# Shaping a nanobody against peptidyl-tRNA hydrolase

This site on peptidyl-tRNA hydrolase mixes oily and charged groups. Exposed hydrophobic side chains lie beside glutamate, lysine and arginine on a helix and a neighbouring strand. A binder has to cover the oily surface while leaving those charges either a partner or access to water.

Target sequence: MKQVIVMRADLNMGRGKIAAQACHGSLGSFKKADIRKIKEWEFEGEKKVVLKANSLQELFEIFELVKAADLPNYLVRDAGHTEIPSSTVTCLGIGPDDDEKIDKITQDLKLLK

Starting nanobody: EVQLLESGGGEVQPGGSLRLSCAASGFTLSDYISSWYRQAPGKQREWVSTIFDDGEKLYAESVKGRFTISRDNAKNTLYLQMSSLRAEDTAVYYCATEIFKRGGDYLYITYEYWGQGTLVTVKP

Backbone model:
Amino acid sequence: MKQVIVMRADLNMGRGKIAAQACHGSLGSFKKADIRKIKEWEFEGEKKVVLKANSLQELFEIFELVKAADLPNYLVRDAGHTEIPSSTVTCLGIGPDDDEKIDKITQDLKLLK
Amino acid sequence: EVQLLESGGGEVQPGGSLRLSCAASGFTLSDYISSWYRQAPGKQREWVSTIFDDGEKLYAESVKGRFTISRDNAKNTLYLQMSSLRAEDTAVYYCATEIFKRGGDYLYITYEYWGQGTLVTVKP
């Protein structure tokens, strides 16, 4: 069992912003997951992997594939607090679910460094 | 009270064009993310295109350059302009809108609404 967070690396978010947005993705996806898979994931130590997408198009393709696979997921948009038009997609939470199911969709993505 | 009603489907020859419409009621379409999906017989539903509330547009690779998503805010209507149609574009086309709420410094999706679909048939 694992959870994956896919972050928009092209947005140049500061480390605190990345952490906060990732928490939204993690929590939102968790609340949609199967309770039995959640318990197994928690027992195994709540493995999380943070990957990157280099564009909105790339992230959204992953999102649509995850939805088509019926995987628990949560798309996060920044609400904005300044003059920037709000609603920037920042990350996608996936799972917890079976590693193999998630890997089929996310295996070509690189780790966020 | 939220409704999405697709129209504009029909039969068309290869290379032809159609425009699909999706009339929304019960909400303001431009406040949310709207998408087109399609489902061919015996196949899984496939994402086609998305328009964001800020007007940004995304397309599946299979339709890029041939299909255009748009929105008429005065009519509260979503469109899919399809051109250079091929036999593999034959499907029931659905519009969908994701409703989201503010959760402090982020937005999250709470609901997803779907139309009933409109059939597009591209003759062999």

All structures and outcomes here are computed predictions, and real binding may differ. Numbering runs sequentially along each chain, with no antibody scheme, and residues belong to the binder unless marked as the target's. Each variant is built on, and compared with, the best design so far, called the reference.

## CDR2 and neighbouring CDR1

What does T50I do in CDR2, where threonine rests against F60 of the target helix? Predicted affinity is much lower, and the nanobody has no reliable placement on the target. Isoleucine replaces a hydroxyl with a larger hydrocarbon group, so the position may be short of room or may need its polarity.

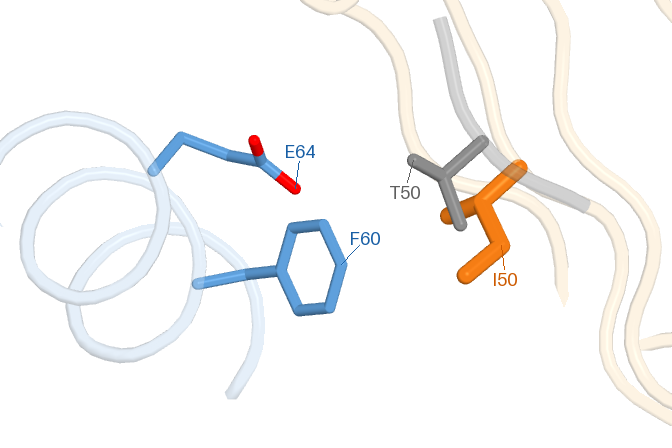
T50I near target F60 and E64, with the old side chain gray, the new one orange and target residues blue. In every panel, a dashed line is a polar contact in that particular model; the discussion ignores those that don't recur across predictions.

How does F52V+Y59T fare, given that F52 covers target L56, F60 and V89, while the Y59 backbone hydrogen-bonds to target Q57? This variant has lower predicted affinity. T59 keeps the backbone bond, but V52 makes no lasting contact, and binder E61 now lies near the like-charged target E61. Losing the ring at 52 is a plausible cause, though the mutations are not separated.

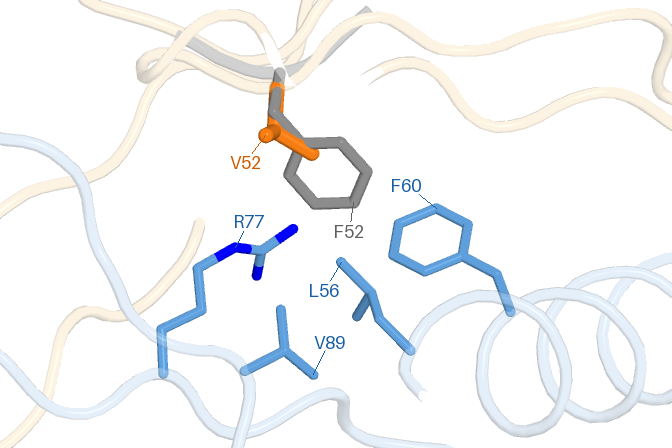
F52V with target L56, F60, R77 and V89.

Does Y32Q matter, at a CDR1 tyrosine with no consistent target contact? Predicted affinity is higher, and the variant becomes the reference. Glutamine makes no steady contact either, so the contacts do not explain the gain.

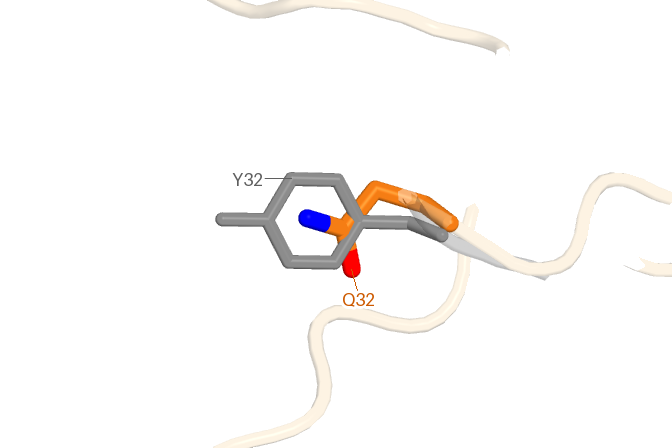
Y32Q, with no target residue close enough to draw.

What follows from D53Q+E56F in CDR2, where D53 forms a salt bridge with target R77 and E56 leans on target L56? The pair gives much lower predicted affinity. F56 still touches target L56, whereas Q53 has no regular partner. A neutral amide cannot balance arginine's charge, which may account for part of the loss.

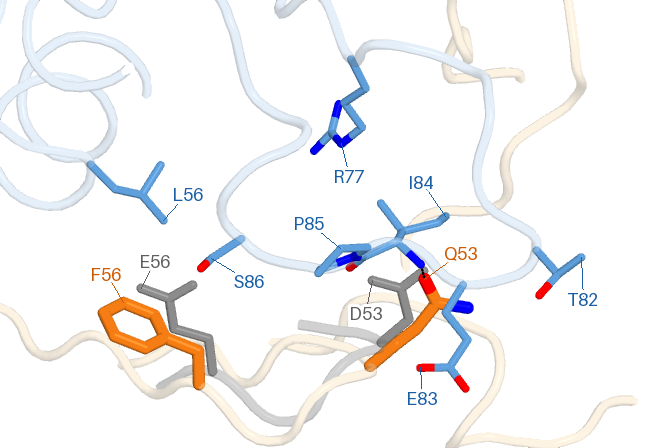
D53Q+E56F with target L56, R77, T82, E83, I84, P85 and S86.

## CDR3 along the target strand

What happens with F100Y+L107D? Both original side chains lie against target R77, and L107 also touches target A79 and forms a backbone-to-backbone hydrogen bond with that arginine. Predicted affinity comes out far lower. Y100 retains its contact and D107 the backbone bond, but the packing at 107 disappears, and I109 loses its contact with target F63. Aspartate probably covers this surface poorly despite the nearby positive charge, although F100Y may share the cost.

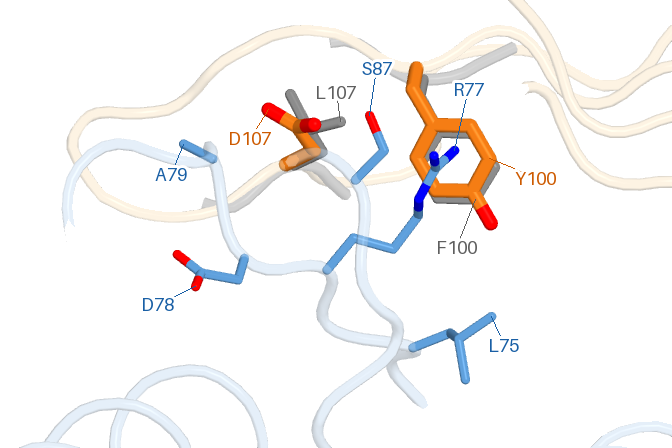
F100Y+L107D with target L75, R77, D78, A79 and S87.

Where does D105R+Y108L lead, when D105 hydrogen-bonds to target H24 and pairs backbones with target A79, and Y108 rests on target Y74? It leads to much lower predicted affinity, with a complex too uncertain to assign contacts. Reversing a charge or removing a ring could each unsettle CDR3, and this pair cannot distinguish them.

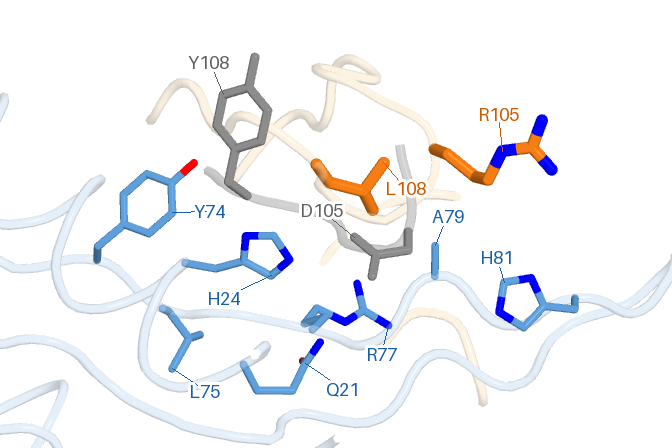
D105R+Y108L laid onto the reference pose, with target Q21, H24, Y74, L75, R77, A79 and H81.

## The aromatic side chains of CDR2 and CDR3

How does F52I compare with the phenylalanine, which in the reference sits on target L56 and F60? Its predicted affinity is far lower. I52 only grazes target L56, and I109 leaves target F63, although D53 gains a hydrogen bond to target S87. As with valine, a branched aliphatic group seems unable to cover the patch that a flat ring spans.

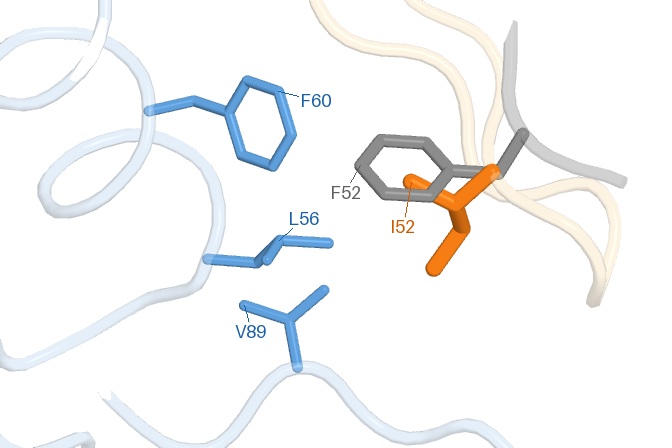
F52I beside target L56, F60 and V89.

What is the effect of Y106V, at a CDR3 ring that contacts target H24, Y74 and V76? Predicted affinity is lower. V106 reaches only target H24, and I109 loses target F63 and L75, while R102 picks up target A79. The tyrosine may both fill this space and hold the rest of the loop in position.

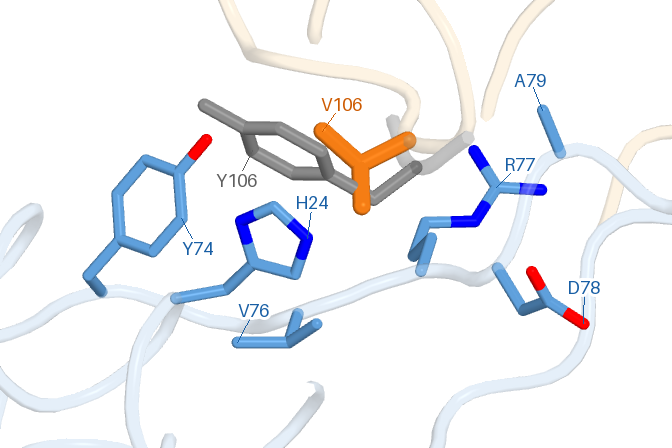
Y106V with target H24, Y74, V76, R77, D78 and A79.

And E56F+Y106L, which changes the glutamate on target L56 together with that same tyrosine? Here predicted affinity is much lower. F56 keeps the existing contact, but L106 touches only target H24. D105 loses its hydrogen bond to that histidine and I109 loses target F63, while R102 gains a hydrogen bond to target H81. Leucine appears to lack the ring's reach, though E56F may also contribute.

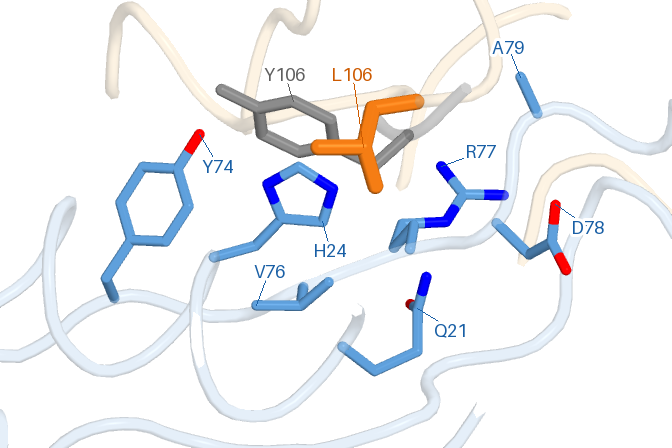
Y106L with target Q21, H24, Y74, V76, R77, D78 and A79.

What if Y106R puts a long, charged chain where the ring meets target H24, Y74 and V76? The result is far lower predicted affinity. R106 lies against target H24 and hydrogen-bonds to target Y74, and D53 gains a bond to target S87. However, I109 loses target F63 and L75, and the salt bridge from E112 to target K67 breaks. New hydrogen bonds apparently do not make up for the ring's packing.

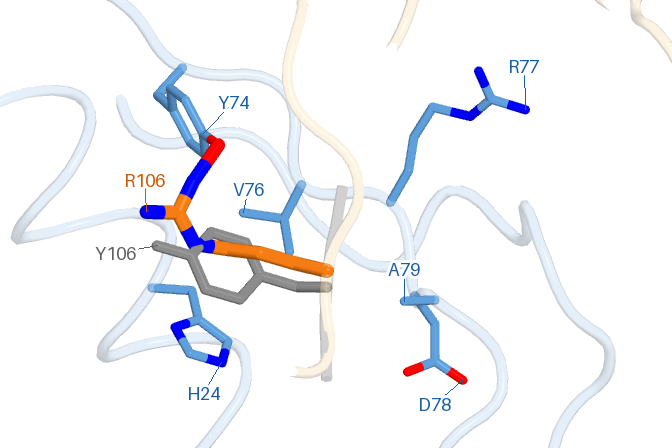
Y106R among target H24, Y74, V76, R77, D78 and A79.

What difference does F52Y make, adding a hydroxyl to the ring on target L56 and F60? Predicted affinity is much lower, and no dependable binding arrangement emerges. The hydroxyl may be crowded, or buried without a partner. Together with valine and isoleucine, this suggests a need for both the shape and the nonpolar tip of phenylalanine.

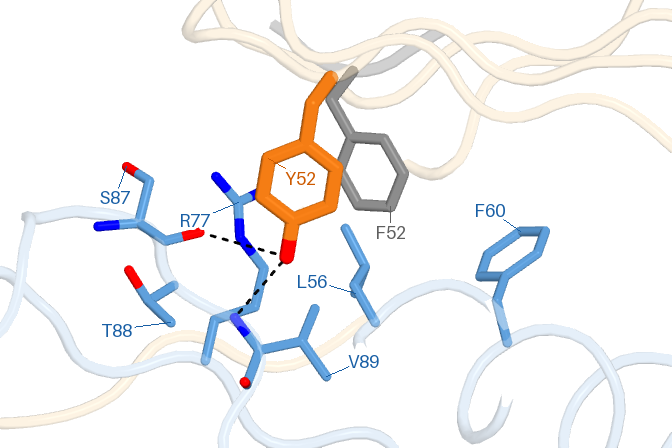
F52Y with target L56, F60, R77, S87, T88 and V89.

How does the same addition play out in F100Y, at the CDR3 ring against target R77? It leaves predicted affinity lower. Y100 still meets the arginine, but Y106 loses target V76, and I109 loses target F63 and L75. The hydroxyl may shift the loop, so that the cost appears at other positions.

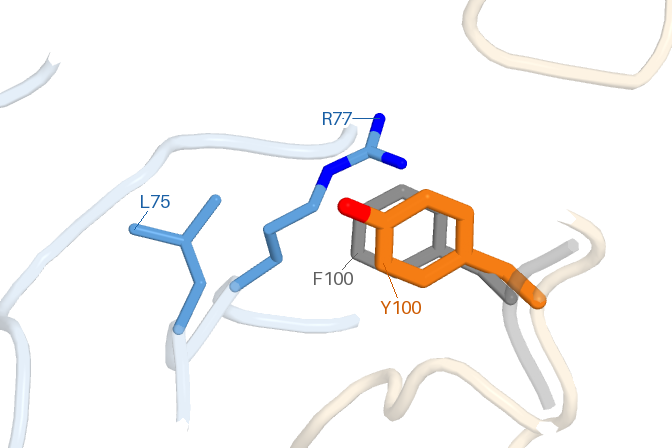
F100Y beside target L75 and R77.

## The C-terminal side of CDR3

What comes of T110D+E112Q, where T110 has no regular target contact and E112 forms a salt bridge with target K67? Predicted affinity is higher, and both mutations join Y32Q in the reference. D110 has no steady partner, and Q112 only brushes target K67. R102 gains a hydrogen bond to target H81, while L107 loses target A79. Moving the negative charge might favor a better loop shape, but the contacts give no clear explanation, and neither mutation can be credited alone.

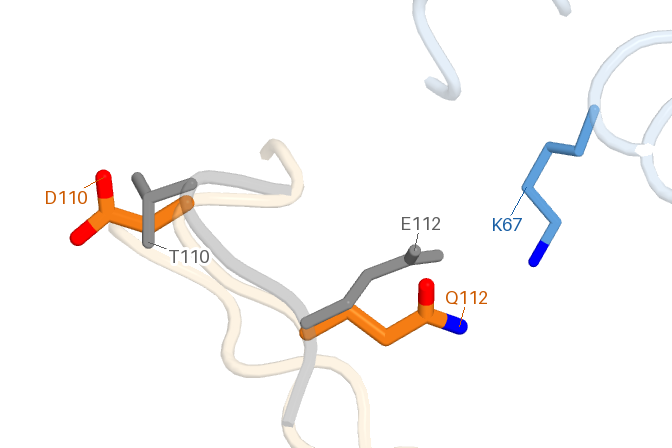
T110D+E112Q with target K67.

How does the interface respond to L107F+I109V? In the reference, L107 contacts target R77 through side chain and backbone, and I109 spans target F63 and L75. Affinity is predicted to be far lower. F107 keeps the backbone bond but packs against target A79 instead of the arginine, and V109 reaches only target L75. Both positions stay hydrophobic, so exact size and shape probably matter at one or both.

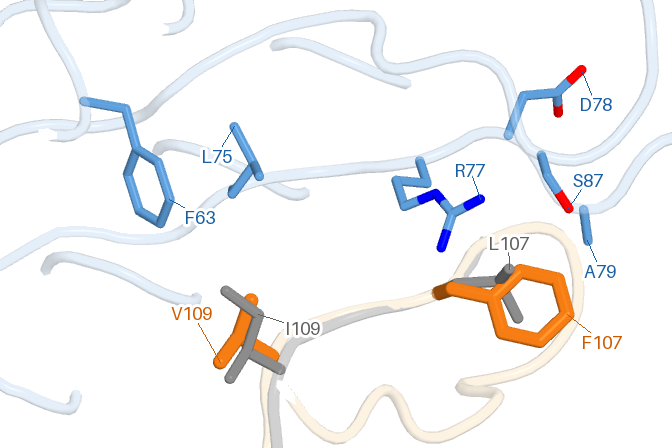
L107F+I109V with target F63, L75, R77, D78, A79 and S87.

## Around target F60 and R77

What do the larger rings of L58Y+L107W do, where L58 in CDR2 touches target L56, Q57 and F60, and L107 lies along target R77? They give much lower predicted affinity. Y58 misses target F60, and E56 loses target L56. W107 keeps the backbone bond but, like phenylalanine, shifts its packing to target A79. Either ring may fit poorly in a space suited to leucine.

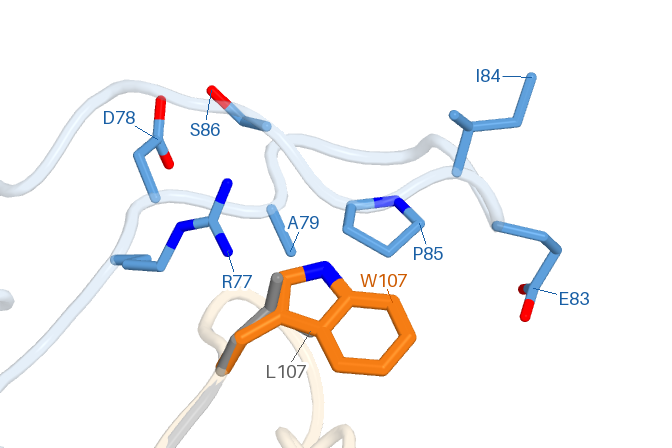
L107W with target R77, D78, A79, E83, I84, P85 and S86.

What about D53F+F100M, which replaces both the salt-bridge partner of target R77 and a ring resting on it? Predicted affinity is far lower. F53 lies against target R77 and S87, M100 still touches the arginine, and L107 regains target A79. The added packing seems not to replace the charge pair, in line with the D53Q variant, although neither isolates position 53.

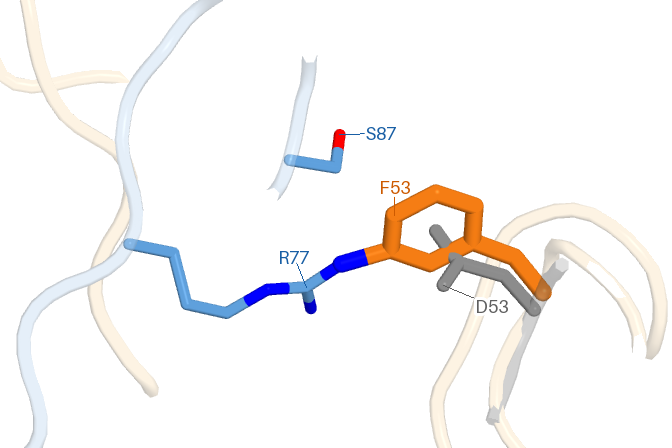
D53F beside target R77 and S87.

What does L58Y do alone, at the leucine touching target L56, Q57 and F60? By itself it makes predicted affinity much lower. Y58 again keeps target L56 and Q57 without reaching target F60, and E56 again loses target L56. This mutation is therefore enough for a large predicted loss, probably because a long, rigid ring cannot nestle against the helix as leucine does.

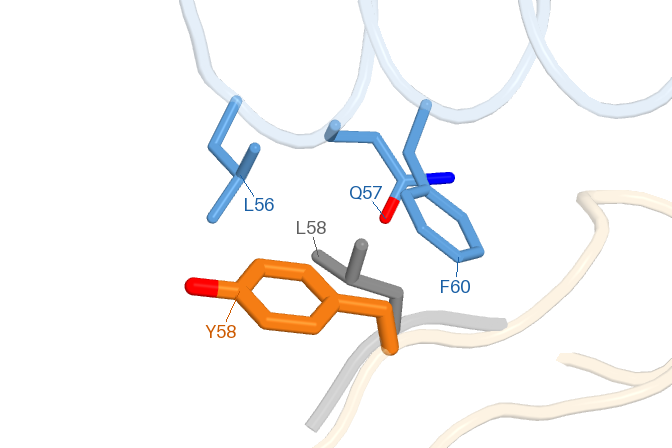
L58Y with target L56, Q57 and F60.

## The whole interface

The best design carries Y32Q+T110D+E112Q, and its predicted affinity is much higher than that of the starting nanobody. Its interface is modelled with confidence, yet none of the three new side chains makes a firm target contact.

Final nanobody: EVQLLESGGGEVQPGGSLRLSCAASGFTLSDQISSWYRQAPGKQREWVSTIFDDGEKLYAESVKGRFTISRDNAKNTLYLQMSSLRAEDTAVYYCATEIFKRGGDYLYIDYQYWGQGTLVTVKP

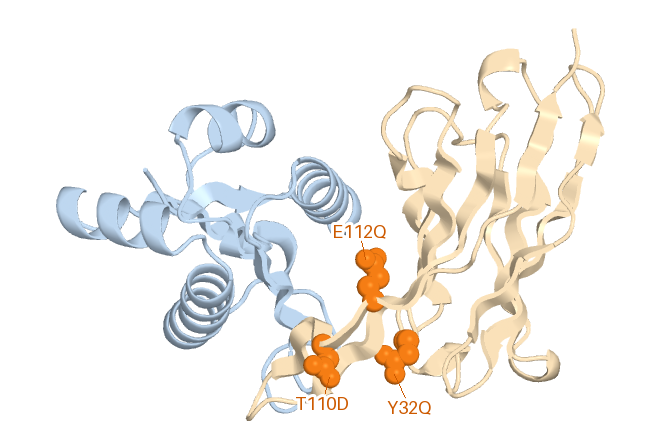
The final complex, with the target pale blue, the binder pale orange and the side chains of Y32Q+T110D+E112Q as orange spheres.

Around target L56 and F60, the predictions favor a close fit from a small threonine at binder position 50, phenylalanine at 52 and leucine at 58. Framework residues Y37 and W47 also contact this helix, and E98 pairs with target K67, though no variant tests these three.

Along the target strand, they favor tyrosine at 106 to span target H24, Y74 and V76, and phenylalanine at 100 against target R77. Paired mutations suggest, less firmly, keeping an acidic residue at 53 for that arginine, aspartate at 105 for target H24, leucine at 107, an aromatic ring at 108 and isoleucine at 109 to reach target F63 and L75.

The predictions argue against replacing the rings at 52 and 106 with aliphatic or charged chains of the kinds tried, adding hydroxyls at 52 or 100, and adding bulk at 50 or 58. They favor preserving this contact core and adjusting its margins with polar residues, here glutamine at 32 and the combination of aspartate at 110 with glutamine at 112.